Interviewer: How does a binder grip a helical surface where a few small or nonpolar side chains lie among arginines and acidic residues? That is the problem at this site on a Streptomyces antibiotic biosynthesis monooxygenase.

The target sequence is: MGDMSNRPNAAERATPTALPEPPYYAAIFTSLRTDAASDTGPDDPDGYARTAERLSRLVRDIPGFLGEDFAHTPGGLAVSIAYFSDLAGIERWREHPDHLAAKRRGRARWYERYAIHIARVEQHHEFSRPV

The starting 80-residue minibinder is: NNFGDKDGKLLDIKAEKNDEFYKFDILLKVGDEEKRVSVRVYKSDIPDPGDEEFMAEVAIYAAAMPYVNEEVMDEIIDKV

Designer: It has to cover nonpolar surface without leaving charges buried and unpaired. Every structure and verdict here comes from computation, not measurement. Each step makes replacements in the best binder so far, the parent sequence.

Interviewer: What happens with p.Phe3Arg, at a loop position with no stable target contact?

Designer: It is predicted to be harmless, but brings no gain and is not kept. The new arginine sits near the like charge of target Arg94, at no evident net cost.

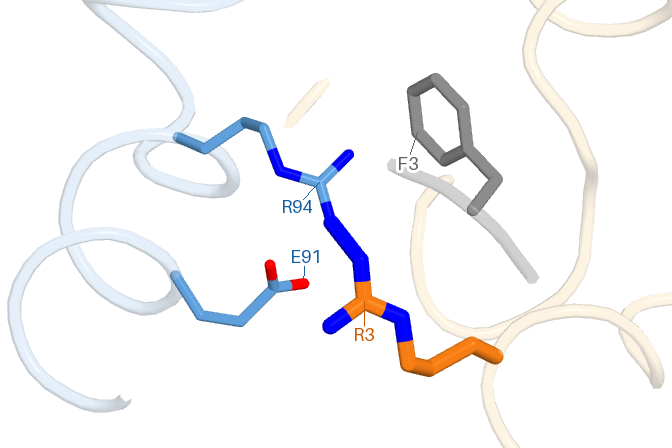
The p.Phe3Arg site, with the old side chain gray, the new one orange, and target Glu91 and Arg94 blue. Only one of the repeated predictions is pictured each time, with dashes for its possible hydrogen bonds; the text follows the consensus of the predictions, so the two can differ.

Interviewer: Binder Glu57 pairs with target Arg105, Val58 rests on target Pro97 and Asp98, and Ile77 on target Arg104. What about p.Glu57Arg, p.Val58Gly and p.Ile77Leu?

Designer: A large predicted loss, leaving no reliable binding pose. Charge repulsion and a helix-loosening glycine are both plausible causes.

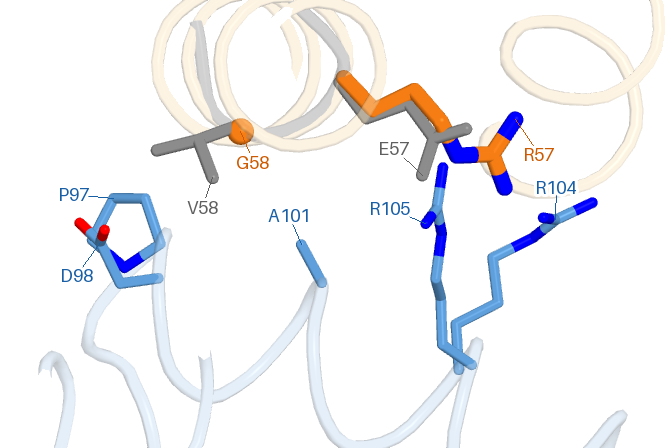
Replacements p.Val58Gly and p.Glu57Arg overlaid on the parent pose, near target Pro97, Asp98 and Arg105.

Interviewer: And p.Asp48Asn? This loop aspartate forms a salt bridge with target Arg50.

Designer: It scores above the parent sequence and is kept. Asparagine still lies against that arginine without the bridge, while binder Phe3 gains contact with target Leu100. Binder Asp51 also pairs with the arginine, so a second acid may be unnecessary.

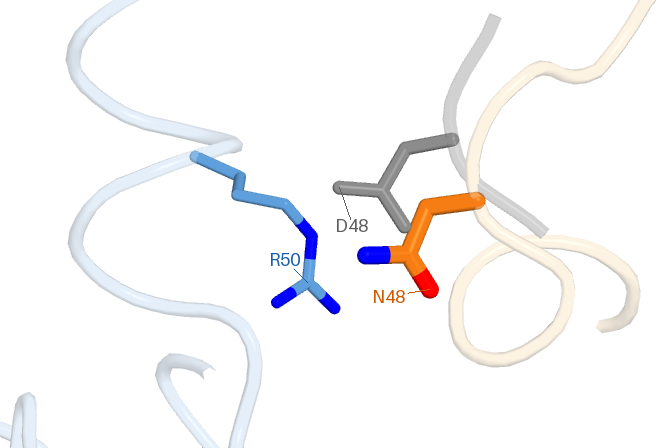
Replacement p.Asp48Asn beside target Arg50.

Interviewer: With binder Phe3 now on target Leu100, and Gly50 in the binder's first helix grazing target Arg50, how do p.Phe3Arg and p.Gly50Ile fare?

Designer: The pair is predicted to be harmful. Isoleucine reaches target Pro45, but binder positions 3 and 48 lose their packing, perhaps a poor trade.

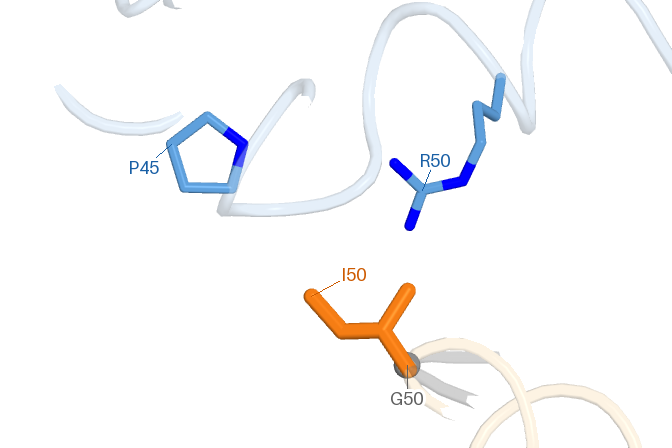
Replacement p.Gly50Ile with target Pro45 and Arg50.

Interviewer: Take p.Phe54Ala, p.Met55Leu and p.Ala62Gly, all in that helix. The phenylalanine covers target Thr51, Ala101, Ala102 and Arg105, the methionine meets target Arg54, and the alanine target Pro97.

Designer: They score far below the parent sequence, and no convincing complex emerges. Removing the broadly packed ring is a likely cause, though this step cannot isolate it.

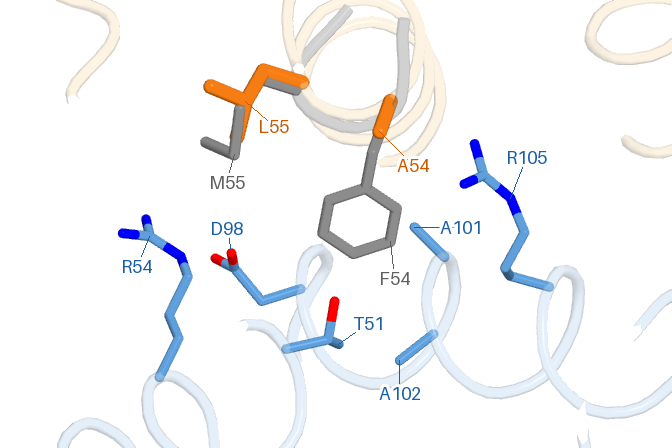
Replacements p.Phe54Ala and p.Met55Leu overlaid on the parent pose, near target Thr51, Arg54, Ala101 and Arg105.

Interviewer: What does p.Gly50Ile do alone, where glycine only brushes target Arg50?

Designer: It gives a predicted loss, so glycine stays. Isoleucine merely skims target Asp43, Pro45 and Arg50. Both steps containing it suggest that bulk here earns too little packing to be worthwhile.

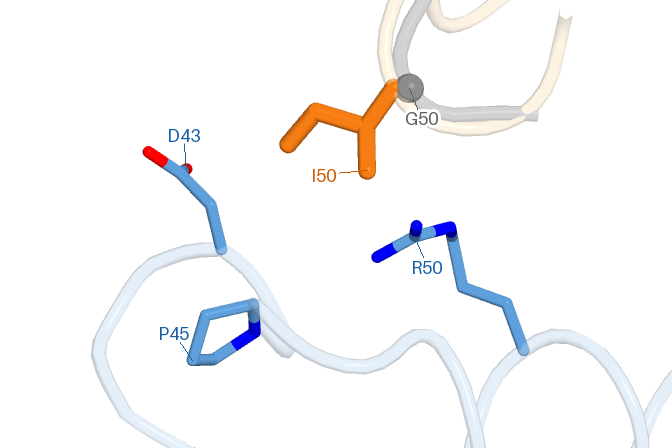
Replacement p.Gly50Ile with target Asp43, Pro45 and Arg50.

Interviewer: Binder Asn2 hydrogen-bonds to target Glu91 and Glu95, Val58 sits on target Pro97 and Asp98, and Glu70 pairs with target Arg107. What follows from p.Asn2Tyr, p.Val58Phe and p.Glu70Tyr?

Designer: Together they are predicted to be very harmful, and the binder cannot be placed reliably. Phenylalanine may be too large for the valine's space, but the blame could be shared.

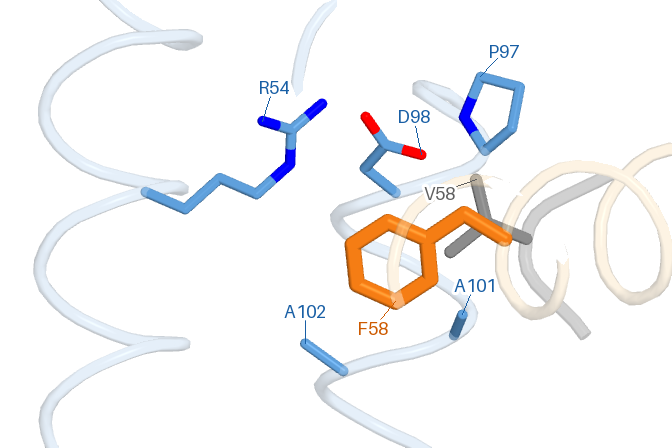
Replacement p.Val58Phe among target Pro97, Asp98 and Ala101.

Interviewer: And p.Glu70Tyr by itself, replacing the second helix's partner for target Arg107?

Designer: It scores level with the parent sequence and is not adopted. Tyrosine hydrogen-bonds to target Arg94, while binder Tyr61 and Met65 each lose some packing, so the effects may cancel. This points toward the other replacements in the previous loss.

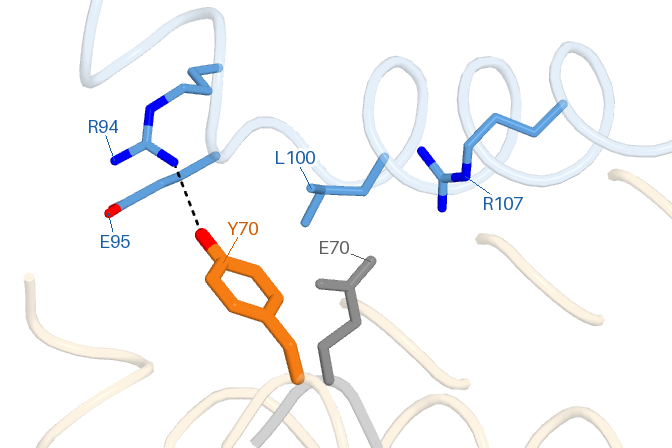
Replacement p.Glu70Tyr with target Arg94, Glu95, Leu100 and Arg107.

Interviewer: Consider p.Asp51Asn, p.Glu53Ser and p.Tyr61Trp. The aspartate bridges to target Arg50, the glutamate hardly reaches target Arg105, and the tyrosine lies across target Pro97, Leu100, Ala101 and Arg104.

Designer: The predicted loss is large, with no dependable pose. Tryptophan might not fit, and with Asn48 already in the binder, neutralizing its Asp51 removes the remaining salt bridge to target Arg50.

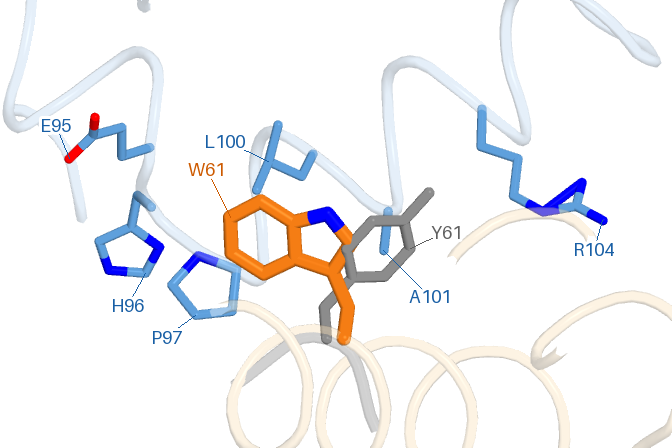
Replacement p.Tyr61Trp overlaid on the parent pose, near target Pro97, Leu100, Ala101 and Arg104.

Interviewer: How about p.Phe54Asn, p.Asp74Glu and p.Ile77Val? The ring covers the patch around target Ala101, and the other two engage target Arg104.

Designer: That variant scores below the parent sequence. Binder Glu74 pairs with target Arg104 and Arg107, and the valine maintains contact, but the asparagine scarcely meets the patch, and the salt bridge to target Arg105 disappears. Lost aromatic packing probably outweighs the added pairing.

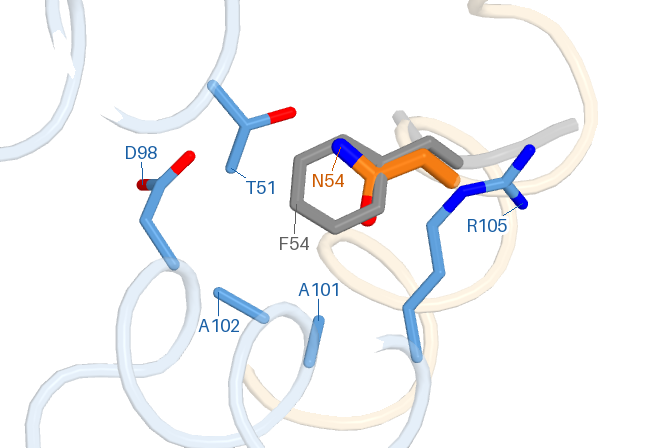
Replacement p.Phe54Asn with target Thr51, Ala101, Ala102 and Arg105.

Interviewer: What of p.Tyr61Asp, p.Met65Arg and p.Ile77Gln? The tyrosine spans the surface from target Pro97 to Arg104, the methionine touches target Glu95 and Leu100, and the isoleucine target Arg104.

Designer: They are predicted to be severely harmful, with no credible docking. Putting charged or polar groups against nonpolar surface probably strips away their water without compensation.

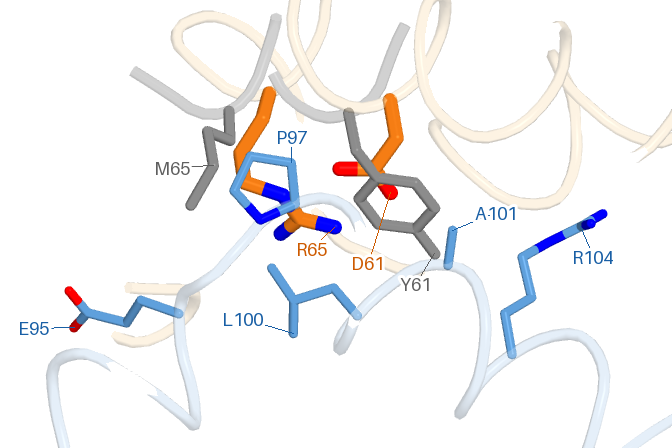
Replacements p.Tyr61Asp and p.Met65Arg near target Glu95, Pro97, Leu100 and Arg104.

Interviewer: The replacement p.Asn2Gln lengthens the loop side chain that hydrogen-bonds to target Glu91 and Glu95. What is the result?

Designer: No predicted gain or loss, and asparagine stays. Glutamine only brushes target Arg94 and Glu95, suggesting those hydrogen bonds contribute little.

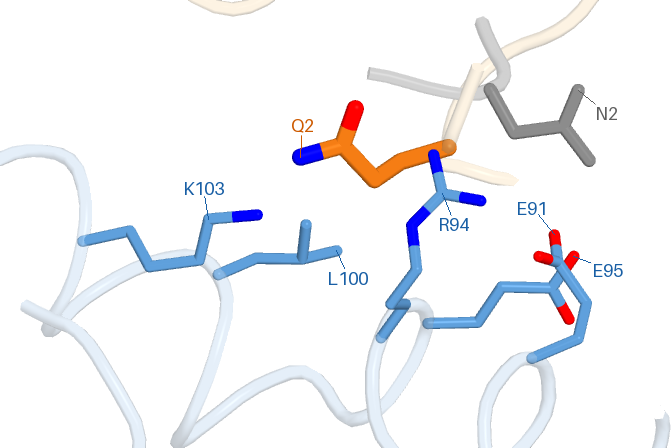
Replacement p.Asn2Gln with target Glu91, Arg94 and Glu95.

Interviewer: Now p.Met55Glu, p.Glu57Leu and p.Glu70Tyr. The methionine leans on target Arg54, and the glutamates pair with target Arg105 and Arg107, respectively.

Designer: This is a predicted gain, and all three carry forward. Binder Glu55 forms a salt bridge with target Arg54, the leucine settles against target Ala101 and Arg104, and the tyrosine grazes target Arg94 and Leu100. Charge pairing and wider nonpolar coverage may both help, but their shares are unresolved.

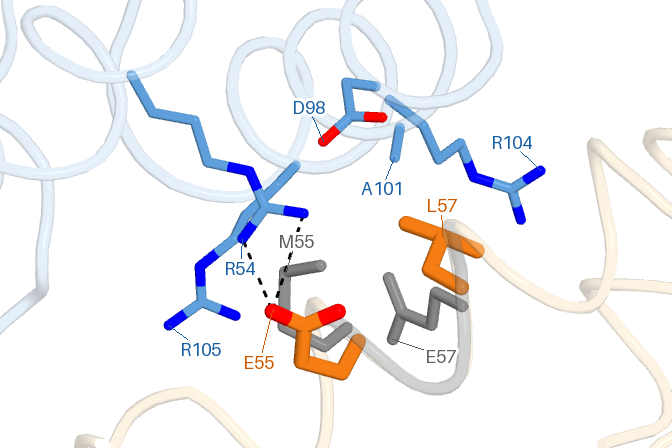
Replacements p.Glu57Leu and p.Met55Glu with target Arg54, Ala101, Arg104 and Arg105.

Interviewer: What if p.Glu55Ile then replaces that partner of target Arg54?

Designer: It scores far below the parent sequence, without a trustworthy pose, so glutamate stays. Losing the salt bridge probably matters, but methionine is tolerated in earlier designs, so isoleucine's branched shape may also suit this spot poorly.

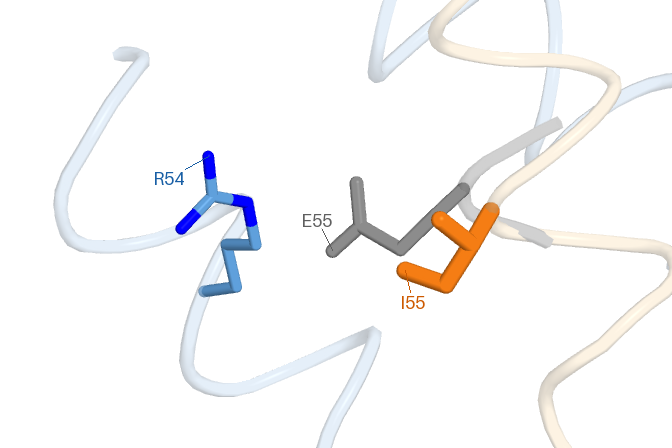
Replacement p.Glu55Ile beside target Arg54.

Interviewer: And p.Phe54His with p.Tyr61Asp? Both rings touch target Ala101, one extending to target Thr51 and the other to target Pro97 and Leu100.

Designer: A large predicted loss, with no well-defined complex. Either could be responsible, since both bring more polarity to a largely nonpolar patch.

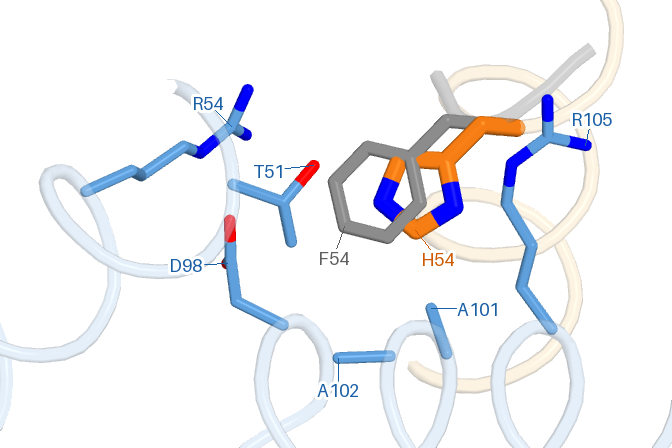
Replacement p.Phe54His overlaid on the parent pose, near target Thr51, Ala101, Ala102 and Arg105.

Interviewer: How do p.Phe3Arg, p.Asp7Asn and p.Tyr42Asp fare? The phenylalanine touches target Leu100, while the loop aspartate and strand tyrosine make no lasting target contact.

Designer: They are predicted to be helpful and join the parent sequence. Arginine just reaches target Glu95, the other two remain off the interface, and binder Phe54 gains contact with target Arg54. These contacts do not clearly explain the gain.

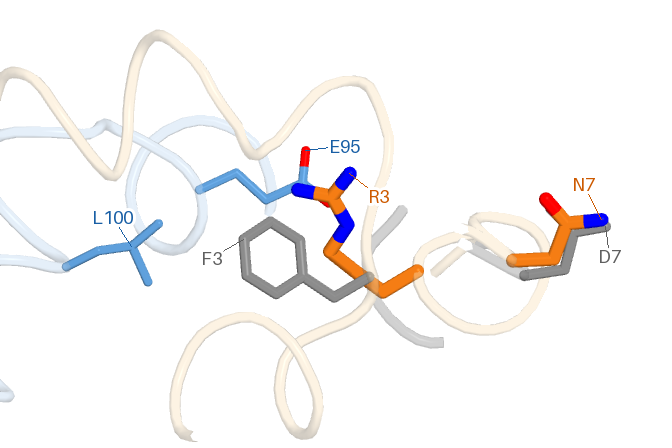
Replacements p.Phe3Arg and p.Asp7Asn, with target Glu95 and Leu100.

Interviewer: What about p.Phe24Tyr in a strand and p.Ala64Val in the first helix? Neither position consistently touches the target.

Designer: The pair scores above the parent sequence and is retained. Both stay out of contact, but binder Tyr70 now hydrogen-bonds to target Glu91 and rests against target Glu95. A shift within the binder's fold may be responsible.

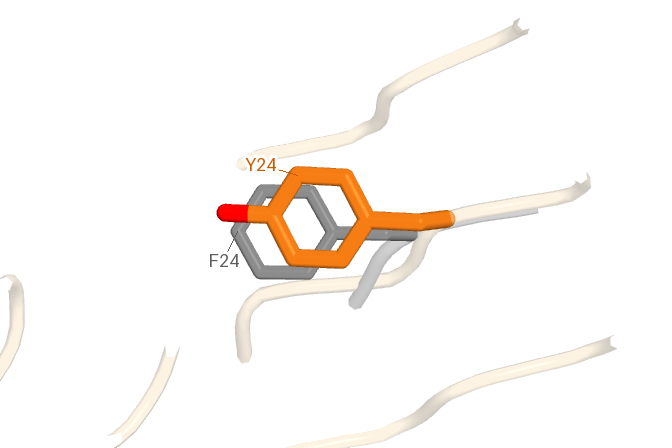
Replacement p.Phe24Tyr, with no target residue near enough to draw.

Interviewer: And p.Met65Val, where methionine now lies against target Glu95 and Pro97?

Designer: It brings a predicted gain and is kept. Valine retains only the contact with target Glu95. A compact side chain may let its neighbors settle better, though its own contacts do not establish why.

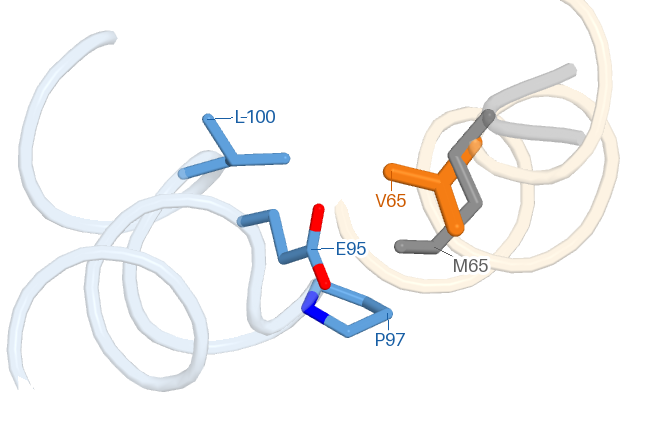
Replacement p.Met65Val with target Glu95, Pro97 and Leu100.

Interviewer: Which design comes out best overall?

Designer: This one, which scores far above the start and has a confidently predicted interface: NNRGDKNGKLLDIKAEKNDEFYKYDILLKVGDEEKRVSVRVDKSDIPNPGDEEFEALVAIYAAVVPYVNYEVMDEIIDKV

It carries p.Phe3Arg, p.Asp7Asn, p.Phe24Tyr, p.Tyr42Asp, p.Asp48Asn, p.Met55Glu, p.Glu57Leu, p.Ala64Val, p.Met65Val and p.Glu70Tyr.

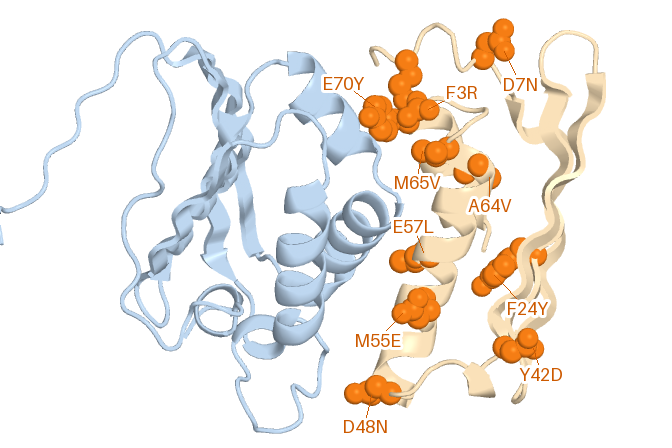
The final complex, with the target pale blue, the binder pale orange, and side chains that differ from the start as orange spheres.

Interviewer: So what does this target want from a binder?

Designer: The predictions favor a nonpolar helical face over target Pro97, Leu100, Ala101 and Ala102. The binder supplies aromatic Phe54 and Tyr61, aliphatic Leu57, and compact Val58, Ala62 and Val65. Around that face, they favor binder acids opposite target arginines: Asp51 for Arg50, Glu55 for Arg54, Asp74 for Arg104 and Arg107, and Asp78 for Arg104. Binder Tyr70 hydrogen-bonds to target Glu91, and binder Arg3 pairs with target Glu95, although neither replacement helps when tried alone.

They disfavor isoleucine at binder positions 50 and 55. On the less direct evidence of combined replacements, they also argue against glycine or a bulky ring at 58, tryptophan at 61, and exchanging either central aromatic residue for something smaller or more polar.